# Tuning a nanobody against a DinB superfamily protein

The target, a DinB superfamily protein from Bacillales: MIHNVEEFAQFLDGLRKRTMKYVKVVPNSILEWKPAEDKFSTGDILRHLASSELMFLSVFEHGKWSYPGHESSKGDNIEEIIPYMEACHTRLMDGLLTLGNDLLEKKVPTLHGHEVSSWRIMMALTEHEIHHRGQLSTYLQMNGIEPPQIFGLKIEQVER

The starting nanobody: DVQLVESGGGLVQAGGSLGLSCAASGTKSGFNGMGWYRQAPGKQREMVATSVLGGNTKYADSAKGRFTISRDNAKNTVYLQMNSLKPEDTAVYYCNYIQLPSIDDVSFYWGQGTQVTVSS

Predicted structure:
């Protein structure tokens, strides 16, 4: 369970910094690429990571699940997508720090209508970031781009 | 509808200082962010510094300790003070304005850019 919003915000910012290492190597040429017709494109993943931060903030601030979408109007090239991601992330950080520790036990609805303490939704936010970052890593590899090291170690370097 | 006017670029020797400004007009009320990005020839545009309404700031690692972003909210103007300039800071610097008056009303704007050239 999360006991301190300021520590959580620092942790989340660290997660996003790792994600941005992948984002920085995404070329414009793969933004519309998708592995199948019904899947997110590379650009959709990036815009979704940004828009989802506003969605989670709406839950924390207002108890409402409201998703802005991930259409190309939220950036149809990397030069537009990155500022959108930075703005959404900064707004989330400011919102968390403004709400402070009183947020942690505030009851908010899940997507299924159950009431939970907000710290559980904060945990879901971190899982969401990591999930899509892993997806992005796979998309890069499928397009012949080696994802940068974000942990400083590959598993092959660890002794069996 | 939003217009950005950048100024303050120019030629400066290594170790020198330069101040950039960007004024936004035609803006809406609500949450917004302003920032500076730069693009050197043959490179992707990269974030240098950002500031949001309410004073939170973020810097690229290459800018920390040398550059300072500040805002005048009454004038909707953002500034970038660049100190200890290096030849690798040579780039076109772009002002960015992001407007988030509501969760569903998101828009972003770019200035036309101002050249900064740092000679050795």
């Amino acid at each position: 369970m999360i006991h301190n919003v300021e520590e959580f915000a620092q942790f989340l910012d660290g997660l996003r910094k790792r994600t941005m290492k992948y984002v920085k190597v995404v070329p414009n040429s793969i933004l519309e690429w998708k592995p199948a017709e019904d899947k997110f494109s590379t650009g959709d993943i990036l815009r979704h990571l940004a828009s989802s931060e506003l969605m989670f903030l709406s839950v924390f601030e207002h108890g409402k699940w409201s998703y802005p979408g991930h259409e190309s109007s939220k950036g149809d090239n990397i030069e537009e997508i990155i500022p959108y991601m930075e703005a959404c992330h900064t707004r989330l950080m400011d919102g968390l720090l403004t709400l402070g520790n009183d947020l942690l036990e505030k009851k908010v609805p899940t997507l299924h209508g159950h009431e939970v303490s907000s710290w559980r939704i904060m945990m879901a936010l971190t899982e969401h970031e990591i999930h899509h970052r892993g997806q992005l890593s796979t998309y890069l590899q499928m397009n012949g781009i080696e994802p940068p090291q974000i942990f400083g170690l590959k598993i092959e370097q660890v002794e069996r | 509808d939003v217009q950005l006017v950048e100024s303050g670029g120019g030629l400066v020797q290594a170790g020198g200082s330069l101040g950039l400004s960007c004024a936004a007009s035609g803006t809406k009320s609500g949450f917004n962010g302003m920032g500076w990005y730069r693009q050197a020839p043959g490179k992707q545009r990269e974030m240098v510094a950002t500031s949001v309404l309410g004073g939170n700031t973020k810097y690229a690692d290459s800018a920390k300790g040398r550059f300072t972003i500040s805002r005048d909210n009454a004038k909707n103007t953002v500034y970038l003070q660049m100190n200890s300039l290096k030849p690798e800071d040579t780039a076109v610097y772009y002002c960015n304005y992001i407007q988030l008056p509501s969760i569903d009303d998101v828009s972003f704007y770019w200035g036309q850019g101002t050249q900064v050239t740092v000679s050795s």

The site is mostly helical, centred on target Glu79 to Arg91, with loops carrying Ser66 to Pro68, Lys74 and Gly75 alongside. The binder meets it with all three CDR loops and part of its framework. Numbering runs sequentially along each chain, following no antibody scheme, and every mutation is in the binder. All structures and effects on binding are computed predictions, not measurements.

## Trial 1

In the computational model, does Phe31Arg + Leu100Arg + Asp104Met tighten or loosen the complex?

It loosens it, leaving no reliable pose. Binder Phe31 originally rests on target Arg91, with Leu100 close by, so the new arginines may be repelled. The starting design remains the current lead.

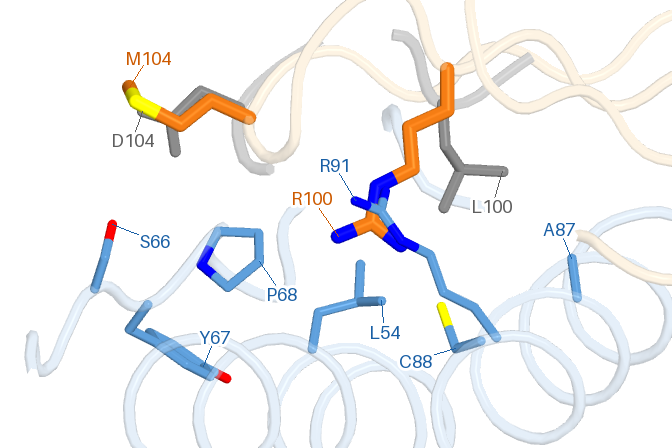
Asp104Met and Leu100Arg, overlaid on the earlier pose near target Tyr67 and Arg91, with old side chains gray, new ones orange and target residues blue. Each close-up shows one of several predicted models, with close polar atoms joined by dashes; a bond that most other predictions lack is treated as absent in the text.

## Trial 2

Would Phe31Arg + Leu100Glu + Phe108Arg count as affinity maturation?

No, predicted affinity erodes, and the current lead stays. The variant cannot be placed with confidence, but losing binder Phe108's ring against target Lys74, Gly75 and Glu80 is one plausible cost.

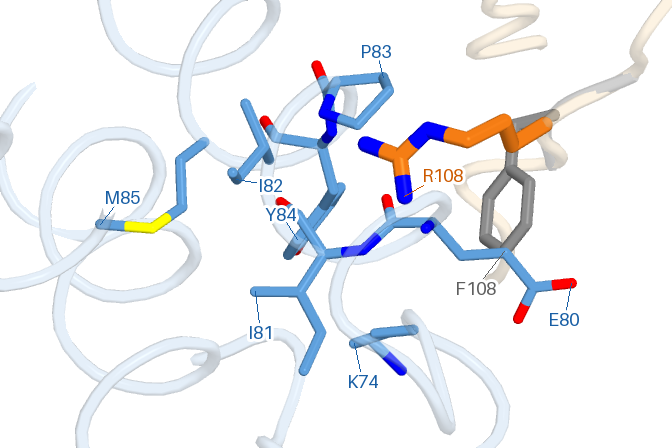
Phe108Arg, overlaid on the earlier pose near target Lys74, Glu80 and Tyr84.

## Trial 3

Weaker or stronger: the binder with Lys58Thr + Asp104Arg?

Stronger, by prediction, and it becomes the current lead. Binder position 58 gives up a salt bridge to target Glu86. Meanwhile, binder Arg104 hydrogen bonds to the backbone of target Tyr67, which the shorter aspartate only grazed. That longer reach may outweigh the loss.

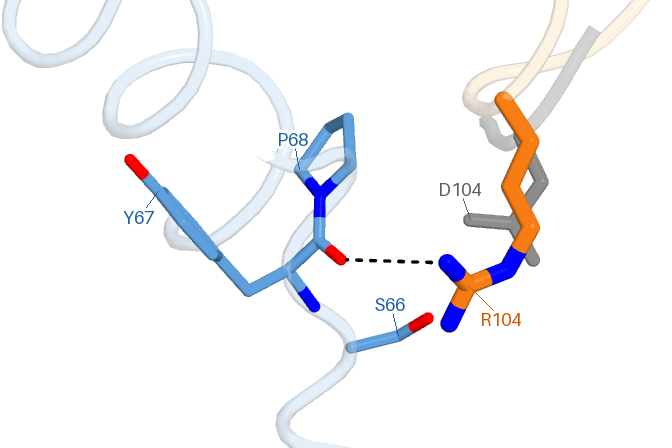
Asp104Arg beside target Ser66, Tyr67 and Pro68.

## Trial 4

What does Phe31Leu + Arg104Leu do to the interaction?

It greatly loosens the modelled interaction, and both mutations are dropped. No dependable pose emerges. Leucine's side chain cannot replace binder Arg104's hydrogen bond, and may cover target Thr90 and Arg91 less well than binder Phe31.

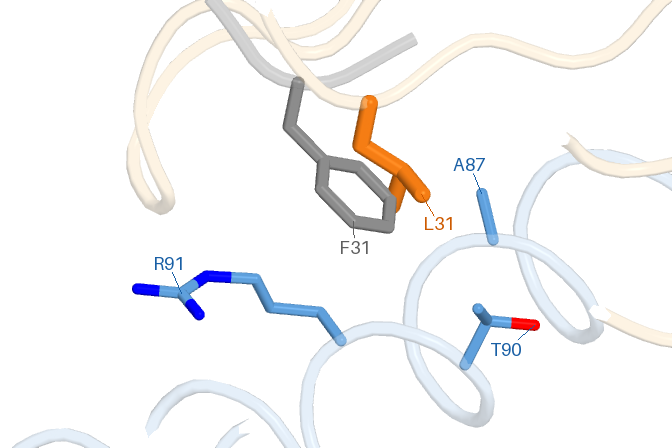
Phe31Leu beside target Ala87, Thr90 and Arg91.

## Trial 5

Is Phe31Tyr + Ile98Val + Ile103Asp deleterious to binding?

No, it is predicted to help, and all three join the current lead. Binder Tyr31 keeps a ring on target Arg91 and adds a hydrogen bond to target Asp94. Binder Asp103 trades packing on target Ser66 and Pro68 for a salt bridge to Arg91, despite the target's like-charged Glu61 nearby. The smaller binder Val98 keeps target Pro83 but releases Tyr84, while binder Leu100 gains target Cys88. The polar pairings probably help, though no mutation is tested alone.

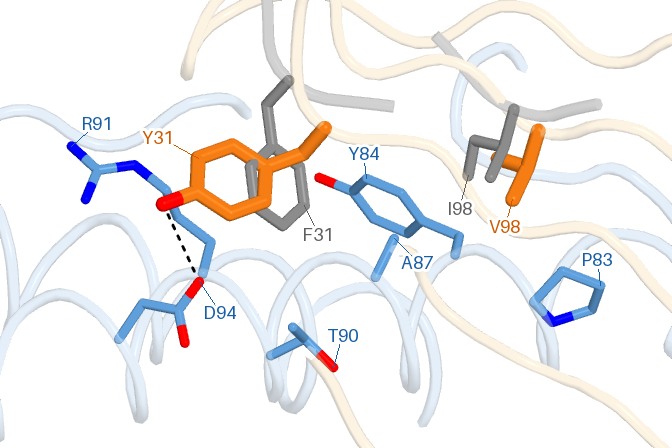
Phe31Tyr and Ile98Val near target Pro83, Arg91 and Asp94.

## Trial 6

Does Tyr31Arg + Leu100Ile + Asp103Ile tighten or loosen the modelled complex?

It loosens it sharply, so the current lead stands. With the pose uncertain, the likely costs are binder Tyr31's hydrogen bond to target Asp94 and binder Asp103's salt bridge to target Arg91. Isoleucine may also fit binder position 100 poorly.

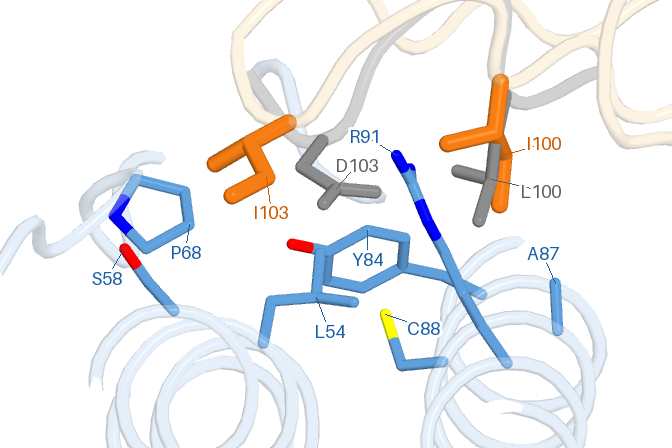
Asp103Ile and Leu100Ile near target Leu54, Tyr84 and Arg91.

## Trial 7

Would Leu53Tyr + Val98Ile + Arg104Leu mature affinity?

No, computed affinity falls steeply, and the variant, lacking a credible pose, is discarded. In the current lead, binder Arg104 hydrogen bonds to target Ser66 and the Tyr67 backbone, and through its own backbone to target Lys74. Leucine probably disrupts this network.

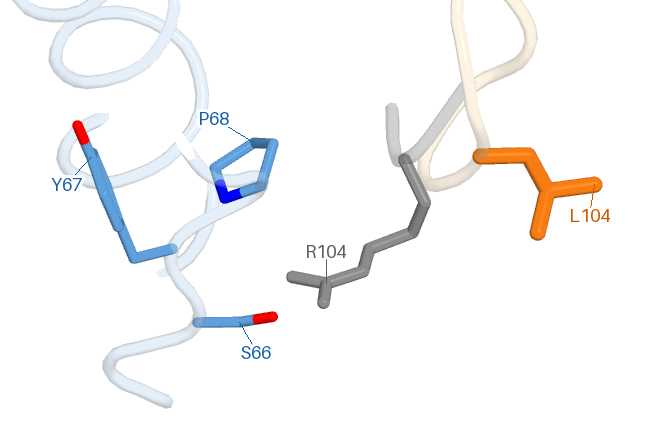
Arg104Leu beside target Ser66, Tyr67 and Pro68.

## Trial 8

Is the binder weaker or stronger with Leu53Ile + Leu100Glu + Arg104Leu?

Much weaker in the prediction, and nothing is kept. No trustworthy pose shows why. Besides removing binder Arg104, the set puts a charge where binder Leu100 nestles against target Tyr84, Ala87 and Cys88, and burying charge on a nonpolar surface is usually costly.

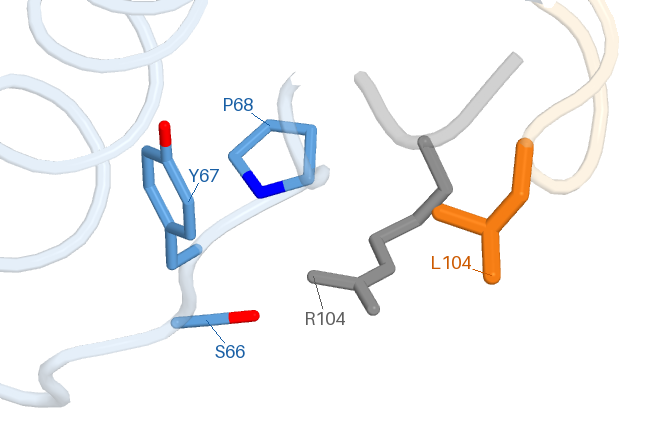
Arg104Leu, overlaid on the earlier pose near target Ser66, Tyr67 and Pro68.

## Trial 9

How does Tyr31Asn + Gly33Thr affect the interaction?

It tightens the predicted interaction, and both enter the current lead. Binder Asn31 loses the hydrogen bond to target Asp94 and only skims Arg91, but binder Thr33 meets target Ala87 where glycine offered no side chain.

The pose shifts: binder Met47 reaches target Glu86, binder Val52 reaches target Asp94, and binder Thr50 moves its hydrogen bond from target Glu86 to Thr90. Binder Tyr37 and Arg45 stop packing against target Glu79. The gain may come from this overall reseating.

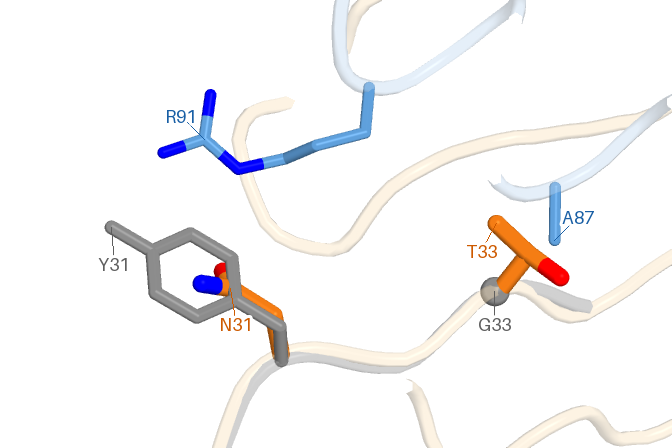
Tyr31Asn and Gly33Thr near target Ala87 and Arg91, with the old binder overlaid on the new pose.

## Trial 10

Is Asn56Leu + Val98Tyr harmful to binding?

Yes, severely so in the model, and the current lead is retained. The variant has no convincing pose. Tyrosine may be too bulky where binder Val98 meets target Pro83 and Ala87, and leucine may suit target Asp94 less than the polar binder Asn56 does.

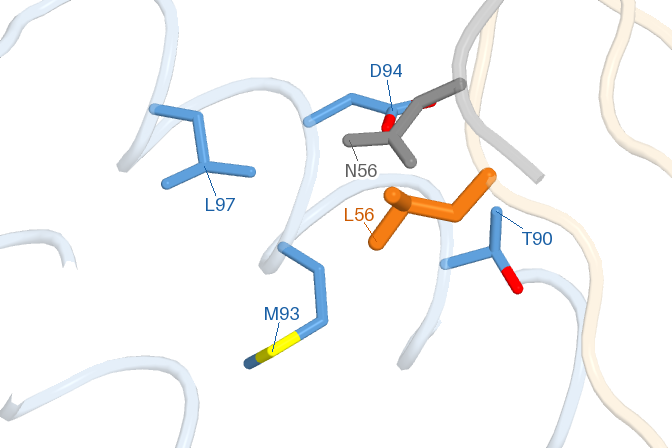
Asn56Leu near target Thr90, Met93, Asp94 and Leu97.

## Trial 11

In the model, is the complex tighter or looser with Asn31Tyr + Val52Thr + Leu53Ser?

Looser, so the set is dropped. Binder Tyr31 and Asn56 gain hydrogen bonds to target Asp94, but binder Thr52 keeps only target Thr90, where valine also covered Arg91 and Asp94. Binder Thr50 and Thr58 lose their hydrogen bonds to target Thr90, and binder position 53 stays disengaged. The losses around CDR2 seem to outweigh the gains.

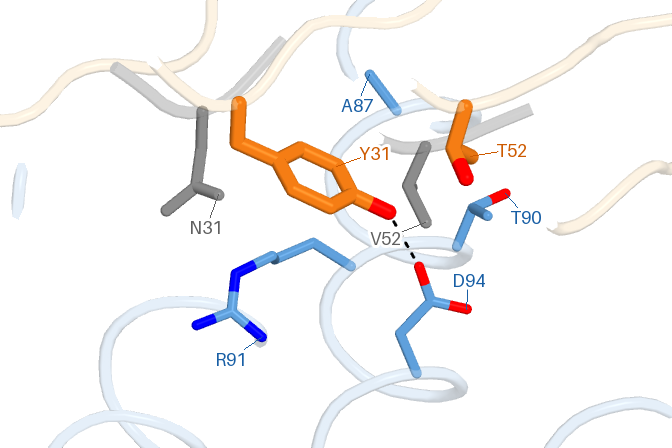
Val52Thr and Asn31Tyr near target Thr90, Arg91 and Asp94.

## Trial 12

Is Gly30Lys + Asn31Tyr + Gly54Ser an affinity-maturing change?

Yes, predicted affinity rises, and this becomes the current lead. Unlike asparagine, binder Tyr31 lies across target Thr90, Arg91 and Asp94, hydrogen bonding to the last. Binder Lys30 and Ser54 merely brush the target.

As the pose shifts, binder Thr33 trades packing on target Ala87 for Pro83 and Glu86, and hydrogen bonds to the Pro83 backbone, while binder Tyr37 and Met47 lose some packing. Since Asn31Tyr also appears in trial 11, its value probably depends on the accompanying mutations.

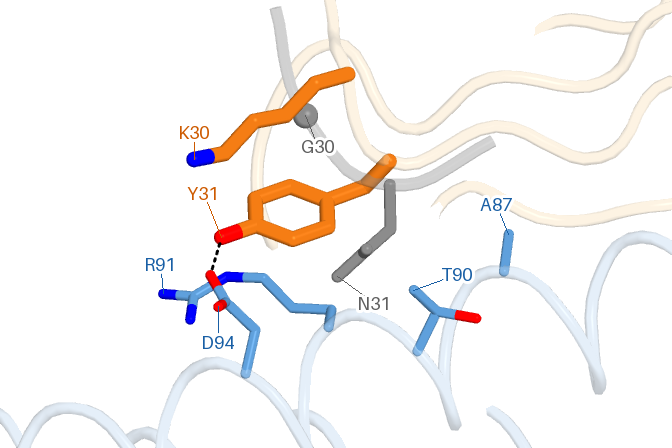
Asn31Tyr and Gly30Lys near target Thr90, Arg91 and Asp94, with the old binder overlaid on the new pose.

## Trial 13

What does Leu100Val + Asp103Gln do to the interaction?

It loosens the computed interaction, and the current lead holds. Binder Val100 touches the same residues as leucine, while binder Gln103 rests on target Leu54 and Ser58 and forfeits the salt bridge to target Arg91. That charge pair may be worth more than relief from target Glu61's repulsion.

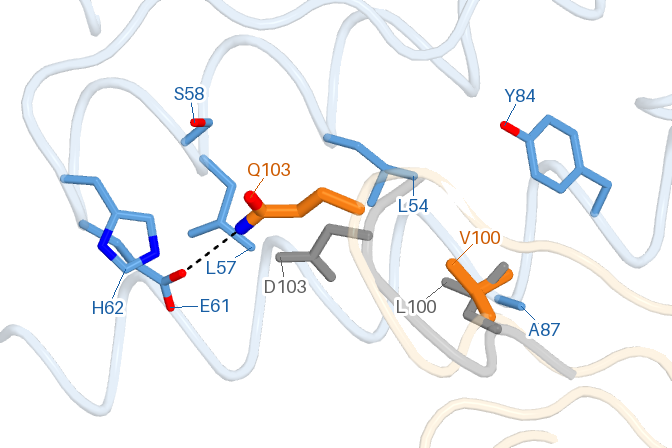
Leu100Val and Asp103Gln near target Leu54, Ser58, Glu61 and Tyr84.

## Trial 14

Is Ser54Leu + Val98Leu + Leu100Ile deleterious to binding?

Yes, predicted binding suffers greatly, and none is kept. Binder Leu98 adds contact with target Tyr84 and binder Ile100 with target Arg91, while binder position 54 stays marginal. However, binder Thr33 loses its hold on target Pro83, and binder Tyr31 leaves target Thr90. The reshaped side chains may prop CDR1 away from the helix.

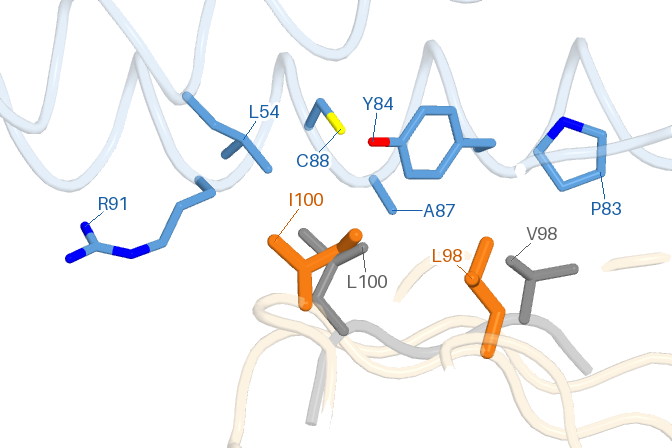
Leu100Ile and Val98Leu near target Pro83, Tyr84 and Arg91.

## Trial 15

Weaker or stronger: the binder with Leu53Lys + Asn56Ile?

Weaker, as modelled, leaving the current lead unchanged. Binder positions 53 and 56 lose their faint contacts with target Thr90 and Asp13, respectively, and binder Leu100 slips off target Leu54. These small changes do not clearly explain the result.

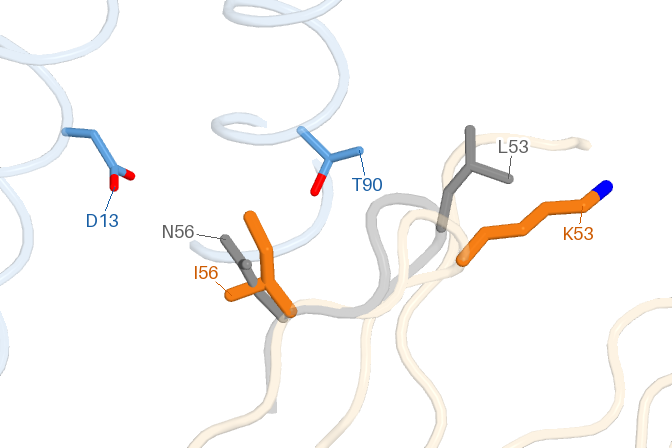
Leu53Lys and Asn56Ile near target Asp13 and Thr90.

## What does this target want from a binder?

The best design comes from trial 12 and is predicted to bind far better than the start. It carries Gly30Lys + Phe31Tyr + Gly33Thr + Gly54Ser + Lys58Thr + Ile98Val + Ile103Asp + Asp104Arg.

Its sequence: DVQLVESGGGLVQAGGSLGLSCAASGTKSKYNTMGWYRQAPGKQREMVATSVLSGNTTYADSAKGRFTISRDNAKNTVYLQMNSLKPEDTAVYYCNYVQLPSDRDVSFYWGQGTQVTVSS

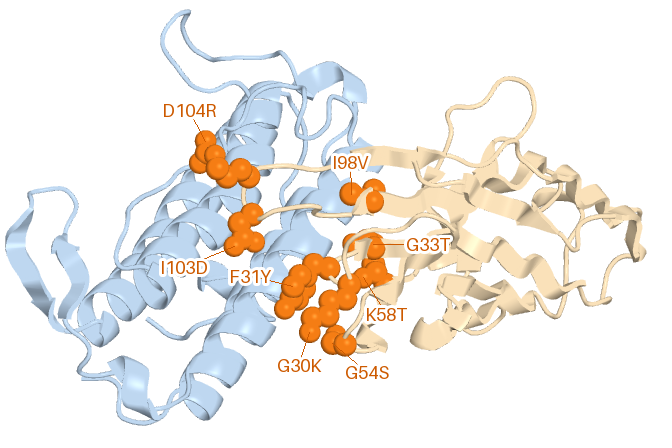
The final complex, with the target pale blue, the binder pale orange and side chains that differ from the start as orange spheres.

The predictions favor a closely fitted nonpolar centre: binder Val98 on target Pro83, and binder Leu100 against target Leu54, Tyr84, Ala87 and Cys88. Binder Tyr37, Val106, Phe108 and Trp110 extend the interface over the target surface between Lys74 and Tyr84.

Around that centre, they favor matched polar groups: binder Tyr31 for target Asp94, an acid at binder 103 for target Arg91, and a long hydrogen bond donor, binder Arg104, for target Ser66 and Tyr67. Small side chains suit the helix face, with binder Thr33 bonding to the backbone of target Pro83 and Ala87, and binder Thr50, Val52 and Thr58 gathered around target Glu86.

In the binder, the predictions argue against arginine at 31, leucine at 104, leucine or tyrosine at 98, and every tested replacement for Leu100, whether charged or branched. Because the mutations always come in groups, these preferences are inferred from combinations.